Client: The target is a SnoaL-like domain-containing protein from Gammaproteobacteria.

Target sequence: MTIEKAREEGDLSLENGEYEPILLKIREFYRELTTEGLAELGEIYHQDIHFIDPASSHHGLSALHRYFSHSLENLSYCRFDISDIHTFRGGATMFWTMHYAHPSLKRNAPLTLAGCSHLLFADNKVIYHRDYYDMGAMLYQHVPLLGSLINYLKSRLKT

Starting minibinder: QSAAERAELERMIRLAEMLIRYAERQMERLRRRAAANGDDDDDYDSYGGGFLMQFYRHMYFLLQAILAELQRFLAQ

The two are predicted to dock like this:
Amino acid sequence: MTIEKAREEGDLSLENGEYEPILLKIREFYRELTTEGLAELGEIYHQDIHFIDPASSHHGLSALHRYFSHSLENLSYCRFDISDIHTFRGGATMFWTMHYAHPSLKRNAPLTLAGCSHLLFADNKVIYHRDYYDMGAMLYQHVPLLGSLINYLKSRLKT
Amino acid sequence: QSAAERAELERMIRLAEMLIRYAERQMERLRRRAAANGDDDDDYDSYGGGFLMQFYRHMYFLLQAILAELQRFLAQ
């Protein structure tokens, strides 16, 4: 991929050259995350991967495979639009929007979740991956009457 | 406490109870799916099984805390 082609596509920056191969694999893998695609998990993640999100922590490819498999079971689709990538020695930070849908939520309407990931690389693979996103915001998105309960509770506790 | 305030509190309690039952049903559905896939039930139940299971688990505990506070207000 030439520098001008990478700039035109908007997926890569000149600063990402050292990690360009693994970052391209990550973009491809997450462009449409499917159960079938999990066969390629070992091409992205190191055997000793430490994967962390706001709700859980997973060690090793086997545990990560189970987590991703279970996560996808109830989704109609799952795609990550990765926008900003900032590399540093040994790793990267990337910002994304997750696009997904669930058949039982809002009649399978499109949903989004914005977040970021802290990645560390070893042996040309991801050995550390930590997601940051607002679990509370997700709860409010999925439970429309939850806001009514919270507002009522706040009103009773106010002085 | 006025009768109107108590009636609204009772409505909020019923809402919290309905949402708790909803969360319980979703978590049970996810557990059955995991068992059908041969996953270790202790690991699945204790540490999640997937993003959606973790989401409903947090929803469940939040709603239980809300219900407890609402019931405390009712007792006053």

Consultant: Every structure and outcome here is predicted, and none comes from measurement.

Client: Round one makes binder substitutions E8Q, L52N, I66R and L70F. E8 and L70 touch target Y152, L52 meets target N74 and H102, and I66 meets target L149 and I150. Should these go into affinity maturation?

Consultant: No; they seem to undermine predicted binding severely, so the starting design remains the incumbent. No reliable pose emerges. Placing arginine's charge against hydrophobic residues is a plausible cause, though nothing isolates it.

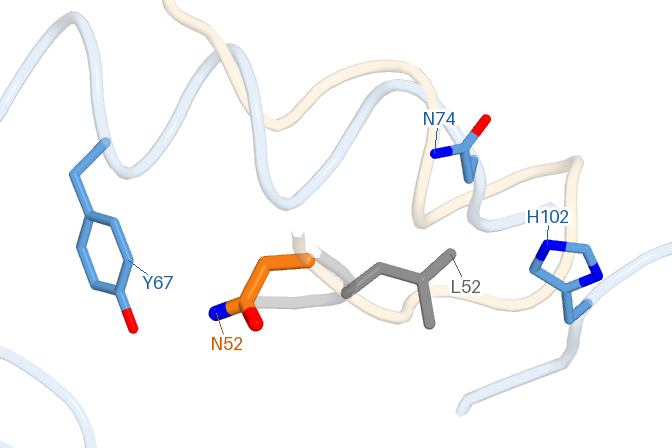
L52N on the earlier design's pose near target Y67, N74 and H102, with the old side chain gray, the new orange and target residues blue. These views use one predicted model apiece and draw its polar contacts as dashes; the text counts only contacts that most of the models share.

Client: Round two tries M12R, R33Q and L52E. M12 rests on target L149 and Y152, R33 grazes target E73 and N74, and L52 meets target N74 and H102. Should I expect a boost?

Consultant: Yes, a boost is predicted, and this becomes the incumbent. R12 keeps its neighbours and hydrogen-bonds to target S148, Q33 bonds to target E73, and E52 to target N74 and H102. Giving these polar groups partners probably helps.

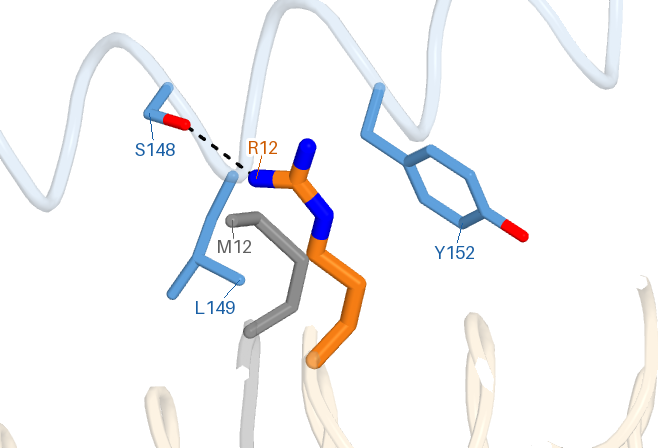
M12R beside target S148, L149 and Y152.

Client: Round three brings Y47S, L63I, E69I and L70Y. Y47 makes a backbone hydrogen bond to target H58, L63 touches target L146, E69 grazes target L153, and L70 meets target Y152 and L153. The effect?

Consultant: Neutral, as modelled; the incumbent stays. I69 settles against target L153 and Y70 bonds to target L149's backbone, but S47 and I63 loosen their contacts. Gains and losses may cancel.

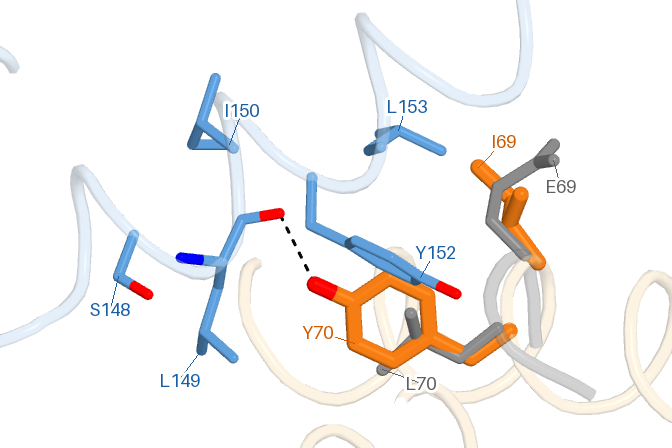
L70Y and E69I near target L149, Y152 and L153, with the old binder on the new pose.

Client: Round four puts L15V and L19F in helix 1. Both leucines touch target L145, and L15 also meets target L149. Should these go forward?

Consultant: No; they seem to weaken predicted binding. V15 retains target L149, while F19 shifts to target V143 and P144. Both let go of target L145, which may explain the decline.

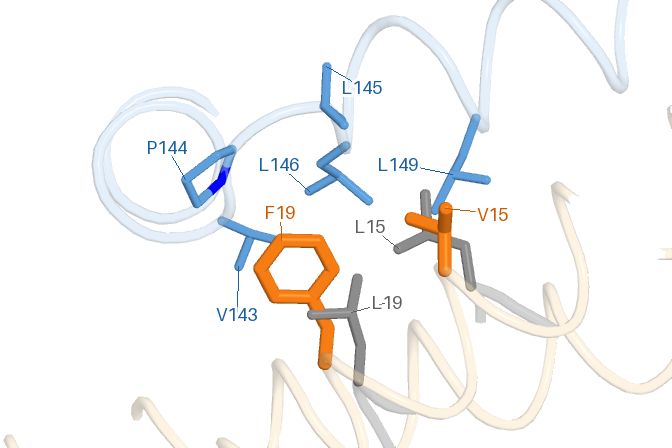
L19F and L15V beside target V143, P144, L145 and L149.

Client: Round five tries F51S, H58V and L63F in helix 3. Binder F51 contacts target A55, S71, M135 and M138, binder H58 contacts target A55 and M135, and L63 touches target L146. Is a boost likely?

Consultant: No, expect a steep decline. The binder cannot be placed confidently. Losing phenylalanine's hydrophobic bulk, or histidine's hydrogen bond to target A55's backbone, could be responsible.

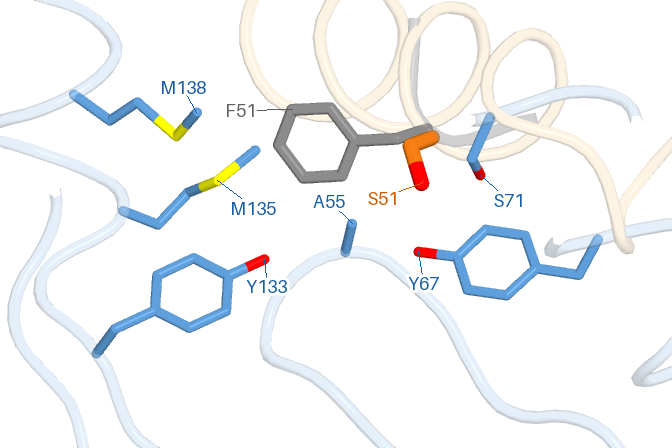
F51S on the earlier design's pose near target A55, S71, M135 and M138.

Client: Round six has E8F, R12Q and G49N. E8 touches target Y152, R12 contacts target S148, L149 and Y152, and loop residue G49 skims target Y67 and H70. What's the effect?

Consultant: Strongly negative in the prediction. Without a dependable pose the cause is uncertain, though the loop may need glycine's backbone freedom.

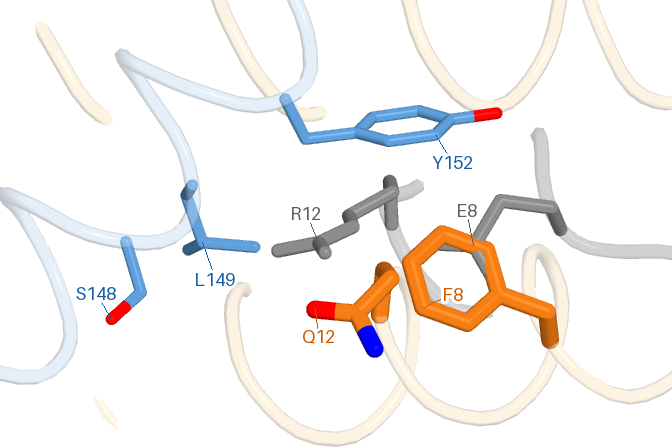
R12Q and E8F beside target S148, L149 and Y152.

Client: Round seven combines Q33R, G50Y and Q54W. Q33 bonds to target E73, G50 brushes target Y67, H70 and S71, and Q54 lies against target A55 and S56. Do they belong in affinity maturation?

Consultant: No; they seem to undermine predicted binding. No trustworthy pose results, but two large aromatic rings might crowd this region.

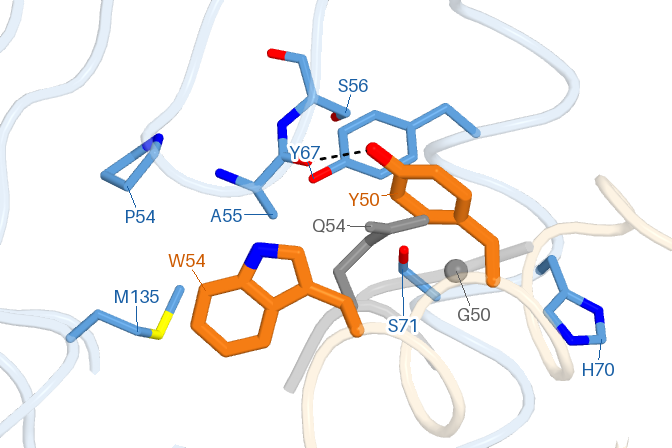
Q54W and G50Y near target A55, S56, Y67 and H70.

Client: Round eight pairs L19W with G49T. L19 touches target L145, and G49 skims target Y67 and H70. Should I expect stronger binding?

Consultant: No, expect a large decline. The pose is unresolved. Tryptophan may be too bulky, or branched threonine may strain the loop; both designs replacing G49 so far fare badly.

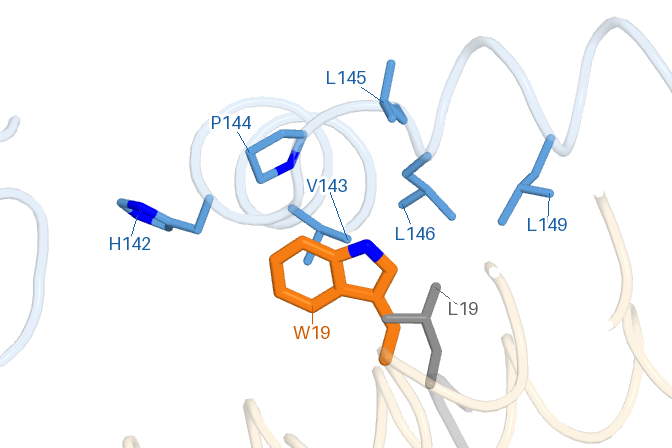
L19W near target V143, P144 and L145.

Client: Round nine tries Y47F, F51Y and E52S. Y47 has its backbone bond to target H58, F51 contacts target A55, S71, M135 and M138, and E52 bonds to target N74 and H102. In a word?

Consultant: Negative, by a wide predicted margin, with no convincing pose. Serine may be too short to replace glutamate's bonds, and tyrosine's hydroxyl may sit poorly among methionines.

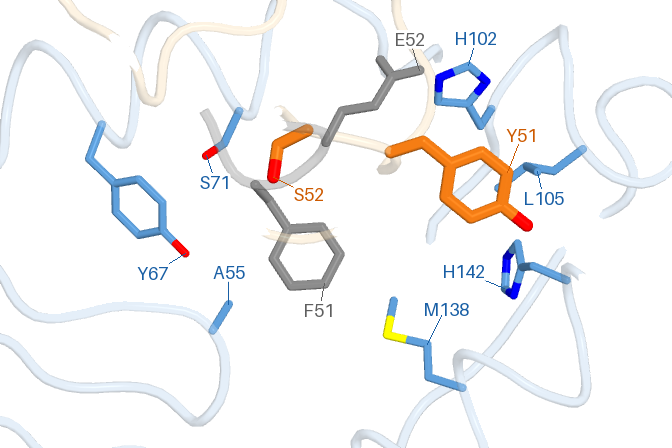
F51Y and E52S on the earlier design's pose near target S71, H102 and M138.

Client: Round ten makes N37Q, F55I and M59A. N37 bonds to target E73, F55 touches target M135, M138, L139 and V143, and M59 meets target V143. Should these go forward?

Consultant: Yes; they seem to boost predicted binding greatly, giving a new incumbent. Q37 keeps the bond, I55 fits against target M138, L139 and H142, and A59 scarcely reaches the target. Binder L19 and Y22 gain target V143 and P144, respectively. Smaller side chains may let the helices seat better.

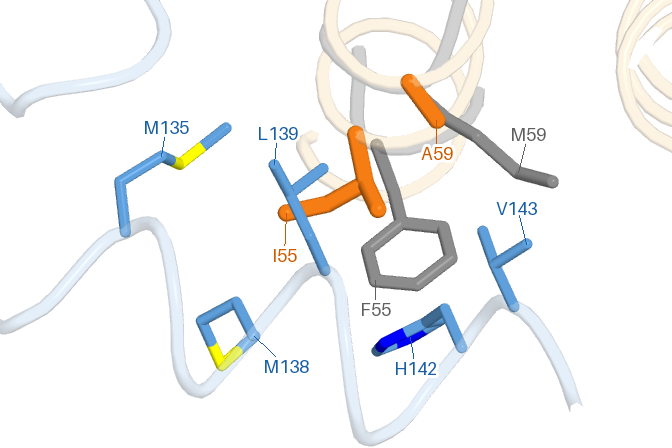
F55I and M59A beside target M138, L139, H142 and V143.

Client: Round eleven offers Q33H and Y47F. Q33 now bonds to target N74, and Y47 only brushes target H58. Should I expect a boost?

Consultant: No, expect essentially no change; the incumbent stays. H33 bonds to target E73 while binder Q37 loses that partner, perhaps an even trade. F47 remains peripheral.

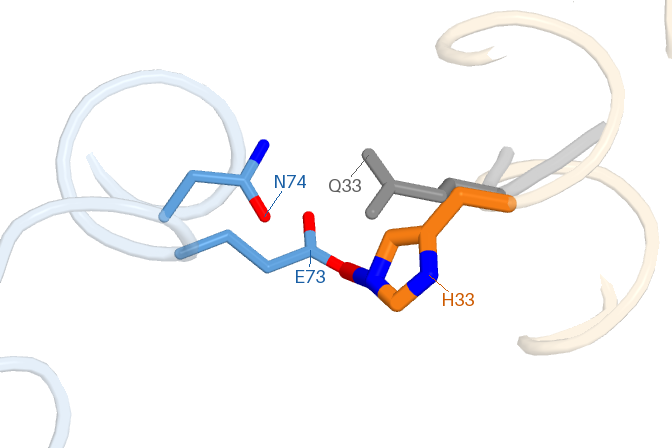
Q33H beside target E73 and N74.

Client: Round twelve tries E8D, Q37V, I55A and L62A. E8 touches target Y152, Q37 bonds to target E73, I55 meets target M138, L139 and H142, and L62 touches target L146. What's the effect?

Consultant: Sharply negative, as computed, with no reliable placement. The two alanines probably remove too much hydrophobic surface from helix 3, though their effects aren't separated from the others.

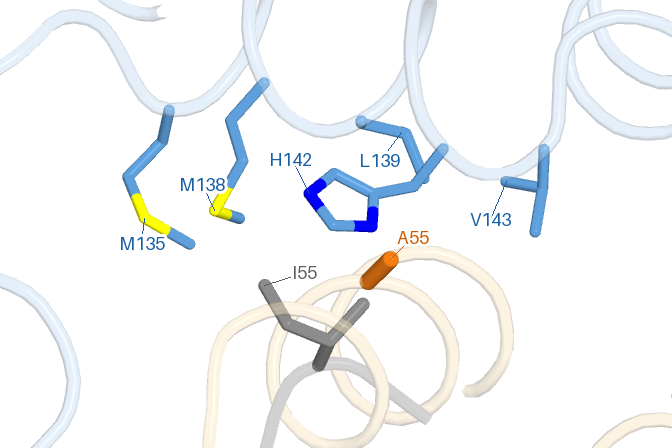
I55A near target M138, L139 and H142.

Client: Round thirteen brings A3P, R12H, Y22R and F73L. A3 has no stable contact, R12 contacts target S148, L149 and Y152, Y22 touches target P144, and binder F73 meets target L153 and R156. Should these enter affinity maturation?

Consultant: Yes; they seem to improve predicted binding and join the incumbent. H12 keeps target L149 and Y152 but loses the hydrogen bond, R22 and L73 make only glancing contact, and P3 stays unengaged. That hardly explains the gain. New contacts elsewhere may: binder L9 with target R156, Q33 with target E73, and E69 with target L153.

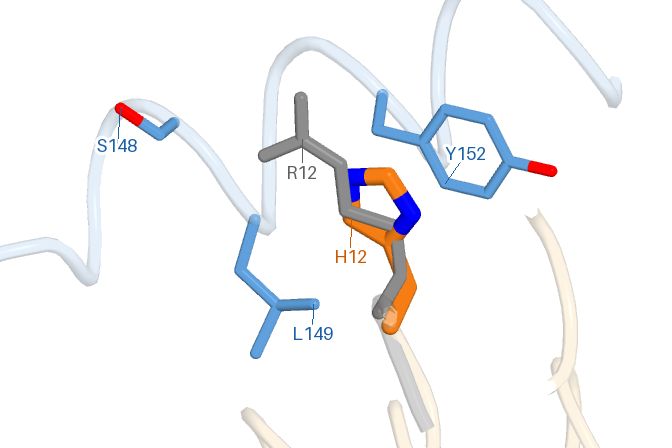
R12H beside target S148, L149 and Y152.

Client: Round fourteen pairs F51M with M53Y. F51 lies against target Y67, S71 and M138, while M53 has no lasting target contact. Is a boost likely?

Consultant: Yes, a boost is predicted, and this becomes the incumbent. M51 retains target Y67, M138 and a backbone bond to S71; Y53 finds no steady partner. Flexible methionine may fit better, or tyrosine may help indirectly, but the contacts don't settle it.

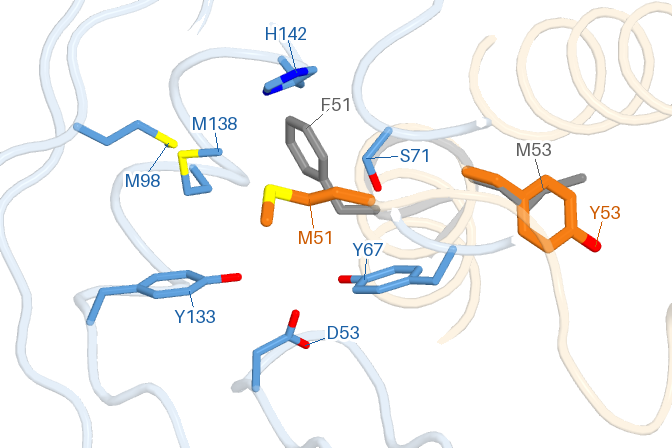
F51M and M53Y near target Y67, S71 and M138.

Client: Round fifteen tries Q37N and L63V. Q37 bonds to target E73, and L63 touches target L146. In a word?

Consultant: Neutral, by prediction, so neither is kept. N37 preserves the bond, while V63 only grazes target L146 and L149. Either amide apparently serves, hinting that round ten's gain owes more to helix 3.

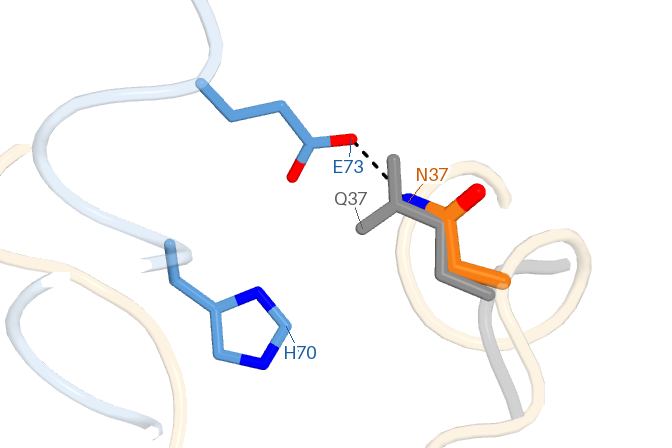
Q37N beside target H70 and E73.

Client: Round sixteen has E8M, Y56T and L62Y. E8 touches target Y152, Y56 rests on target H142 and V143, and L62 meets target L146. Should these go forward?

Consultant: No; they seem to reduce predicted binding. M8 keeps its contact, but T56 disengages, Y62 moves to target I150, and binder L63 loses target L146. Poorer coverage of this largely hydrophobic stretch is a likely cause.

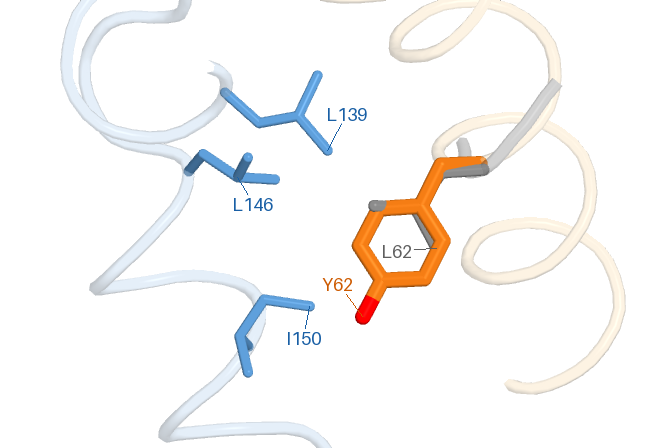
L62Y near target L139, L146 and I150.

Client: Round seventeen makes G50N and Q54M. G50 brushes target Y67, H70 and S71, and Q54 touches target A55 and S56. Should I expect a boost?

Consultant: No, expect a major decline. N50 skims target H70 and N74, and M54 keeps only target A55. Binder Q33 also loses target E73, and L19 loses target V143. Replacing the loop glycine may shift how the whole binder sits.

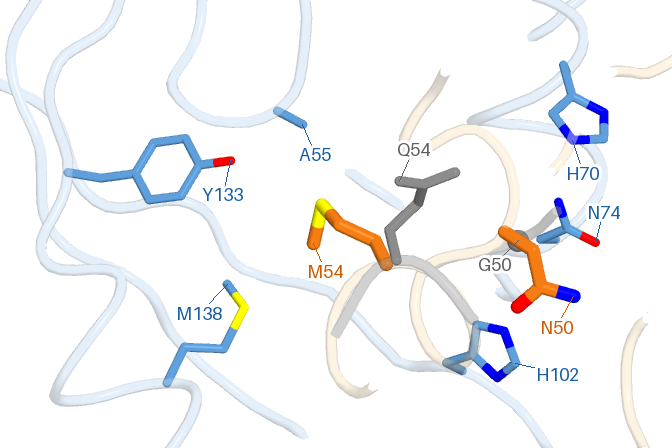
Q54M and G50N near target A55, H70 and N74, with the old binder on the new pose.

Client: Round eighteen tries H12M, G50S and L63W. H12 touches target L149 and Y152, G50 brushes target Y67, H70 and S71, and L63 meets target L146. What's the effect?

Consultant: Heavily negative in the prediction, without a credible pose. The starting design accommodates M12, so suspicion falls more on the lost glycine or the bulky tryptophan.

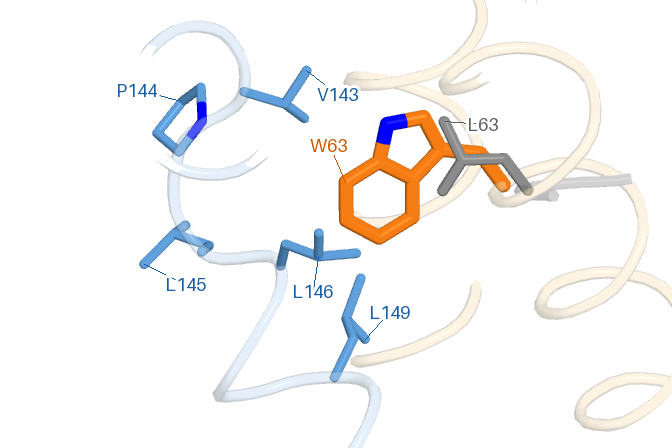
L63W near target V143, L146 and L149.

Client: Round nineteen pairs E8D with Q37I. E8 touches target Y152, and Q37 bonds to target E73. Should these go into affinity maturation?

Consultant: Optional; predicted binding seems unaffected, and the incumbent stays. D8 keeps its contact, and I37 rests against target H70 and E73, perhaps offsetting the lost bond. This tolerance points further toward the alanines in round twelve.

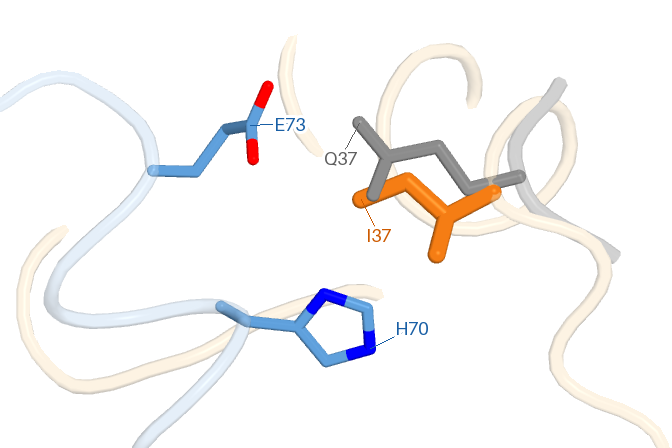
Q37I beside target H70 and E73.

Client: Which design is best overall?

Consultant: The incumbent from round fourteen, predicted to be far better than the start, with a confidently modelled interface. It carries A3P, M12H, Y22R, R33Q, N37Q, F51M, L52E, M53Y, F55I, M59A and F73L.

Final sequence: QSPAERAELERHIRLAEMLIRRAERQMERLRRQAAAQGDDDDDYDSYGGGMEYQIYRHAYFLLQAILAELQRLLAQ

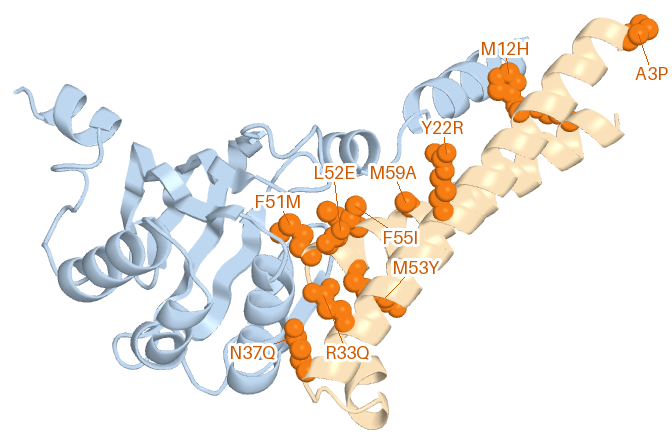
The final complex, with the target pale blue, the binder pale orange and side chains differing from the start as orange spheres.

Client: What does this target want from a binder?

Consultant: The predictions favor a hydrophobic face of medium-sized side chains. In helix 3, M51 and I55 cover target Y67, M138 and L139, with a small A59 nearby and aromatic Y56 against target H142 and V143. L62, L63, I66 and L70 continue along target L146, L149, Y152 and L153. From helix 1, H12, L15 and L19 add contacts between target V143 and Y152.

They also favor hydrogen bonds at the polar patches: E52 with target N74 and H102, Q33 with target E73 and N74, and binder H58 with target A55's backbone. Binder positions 8 and 37 tolerate some variety.

The predictions disfavor replacing binder G49, G50 or Q54, putting aromatics at 19, 62 or 63, adding hydroxyls at 51 or charge at 66, and trimming 55 and 62 to alanine. Because every round changes several residues, each preference remains an inference.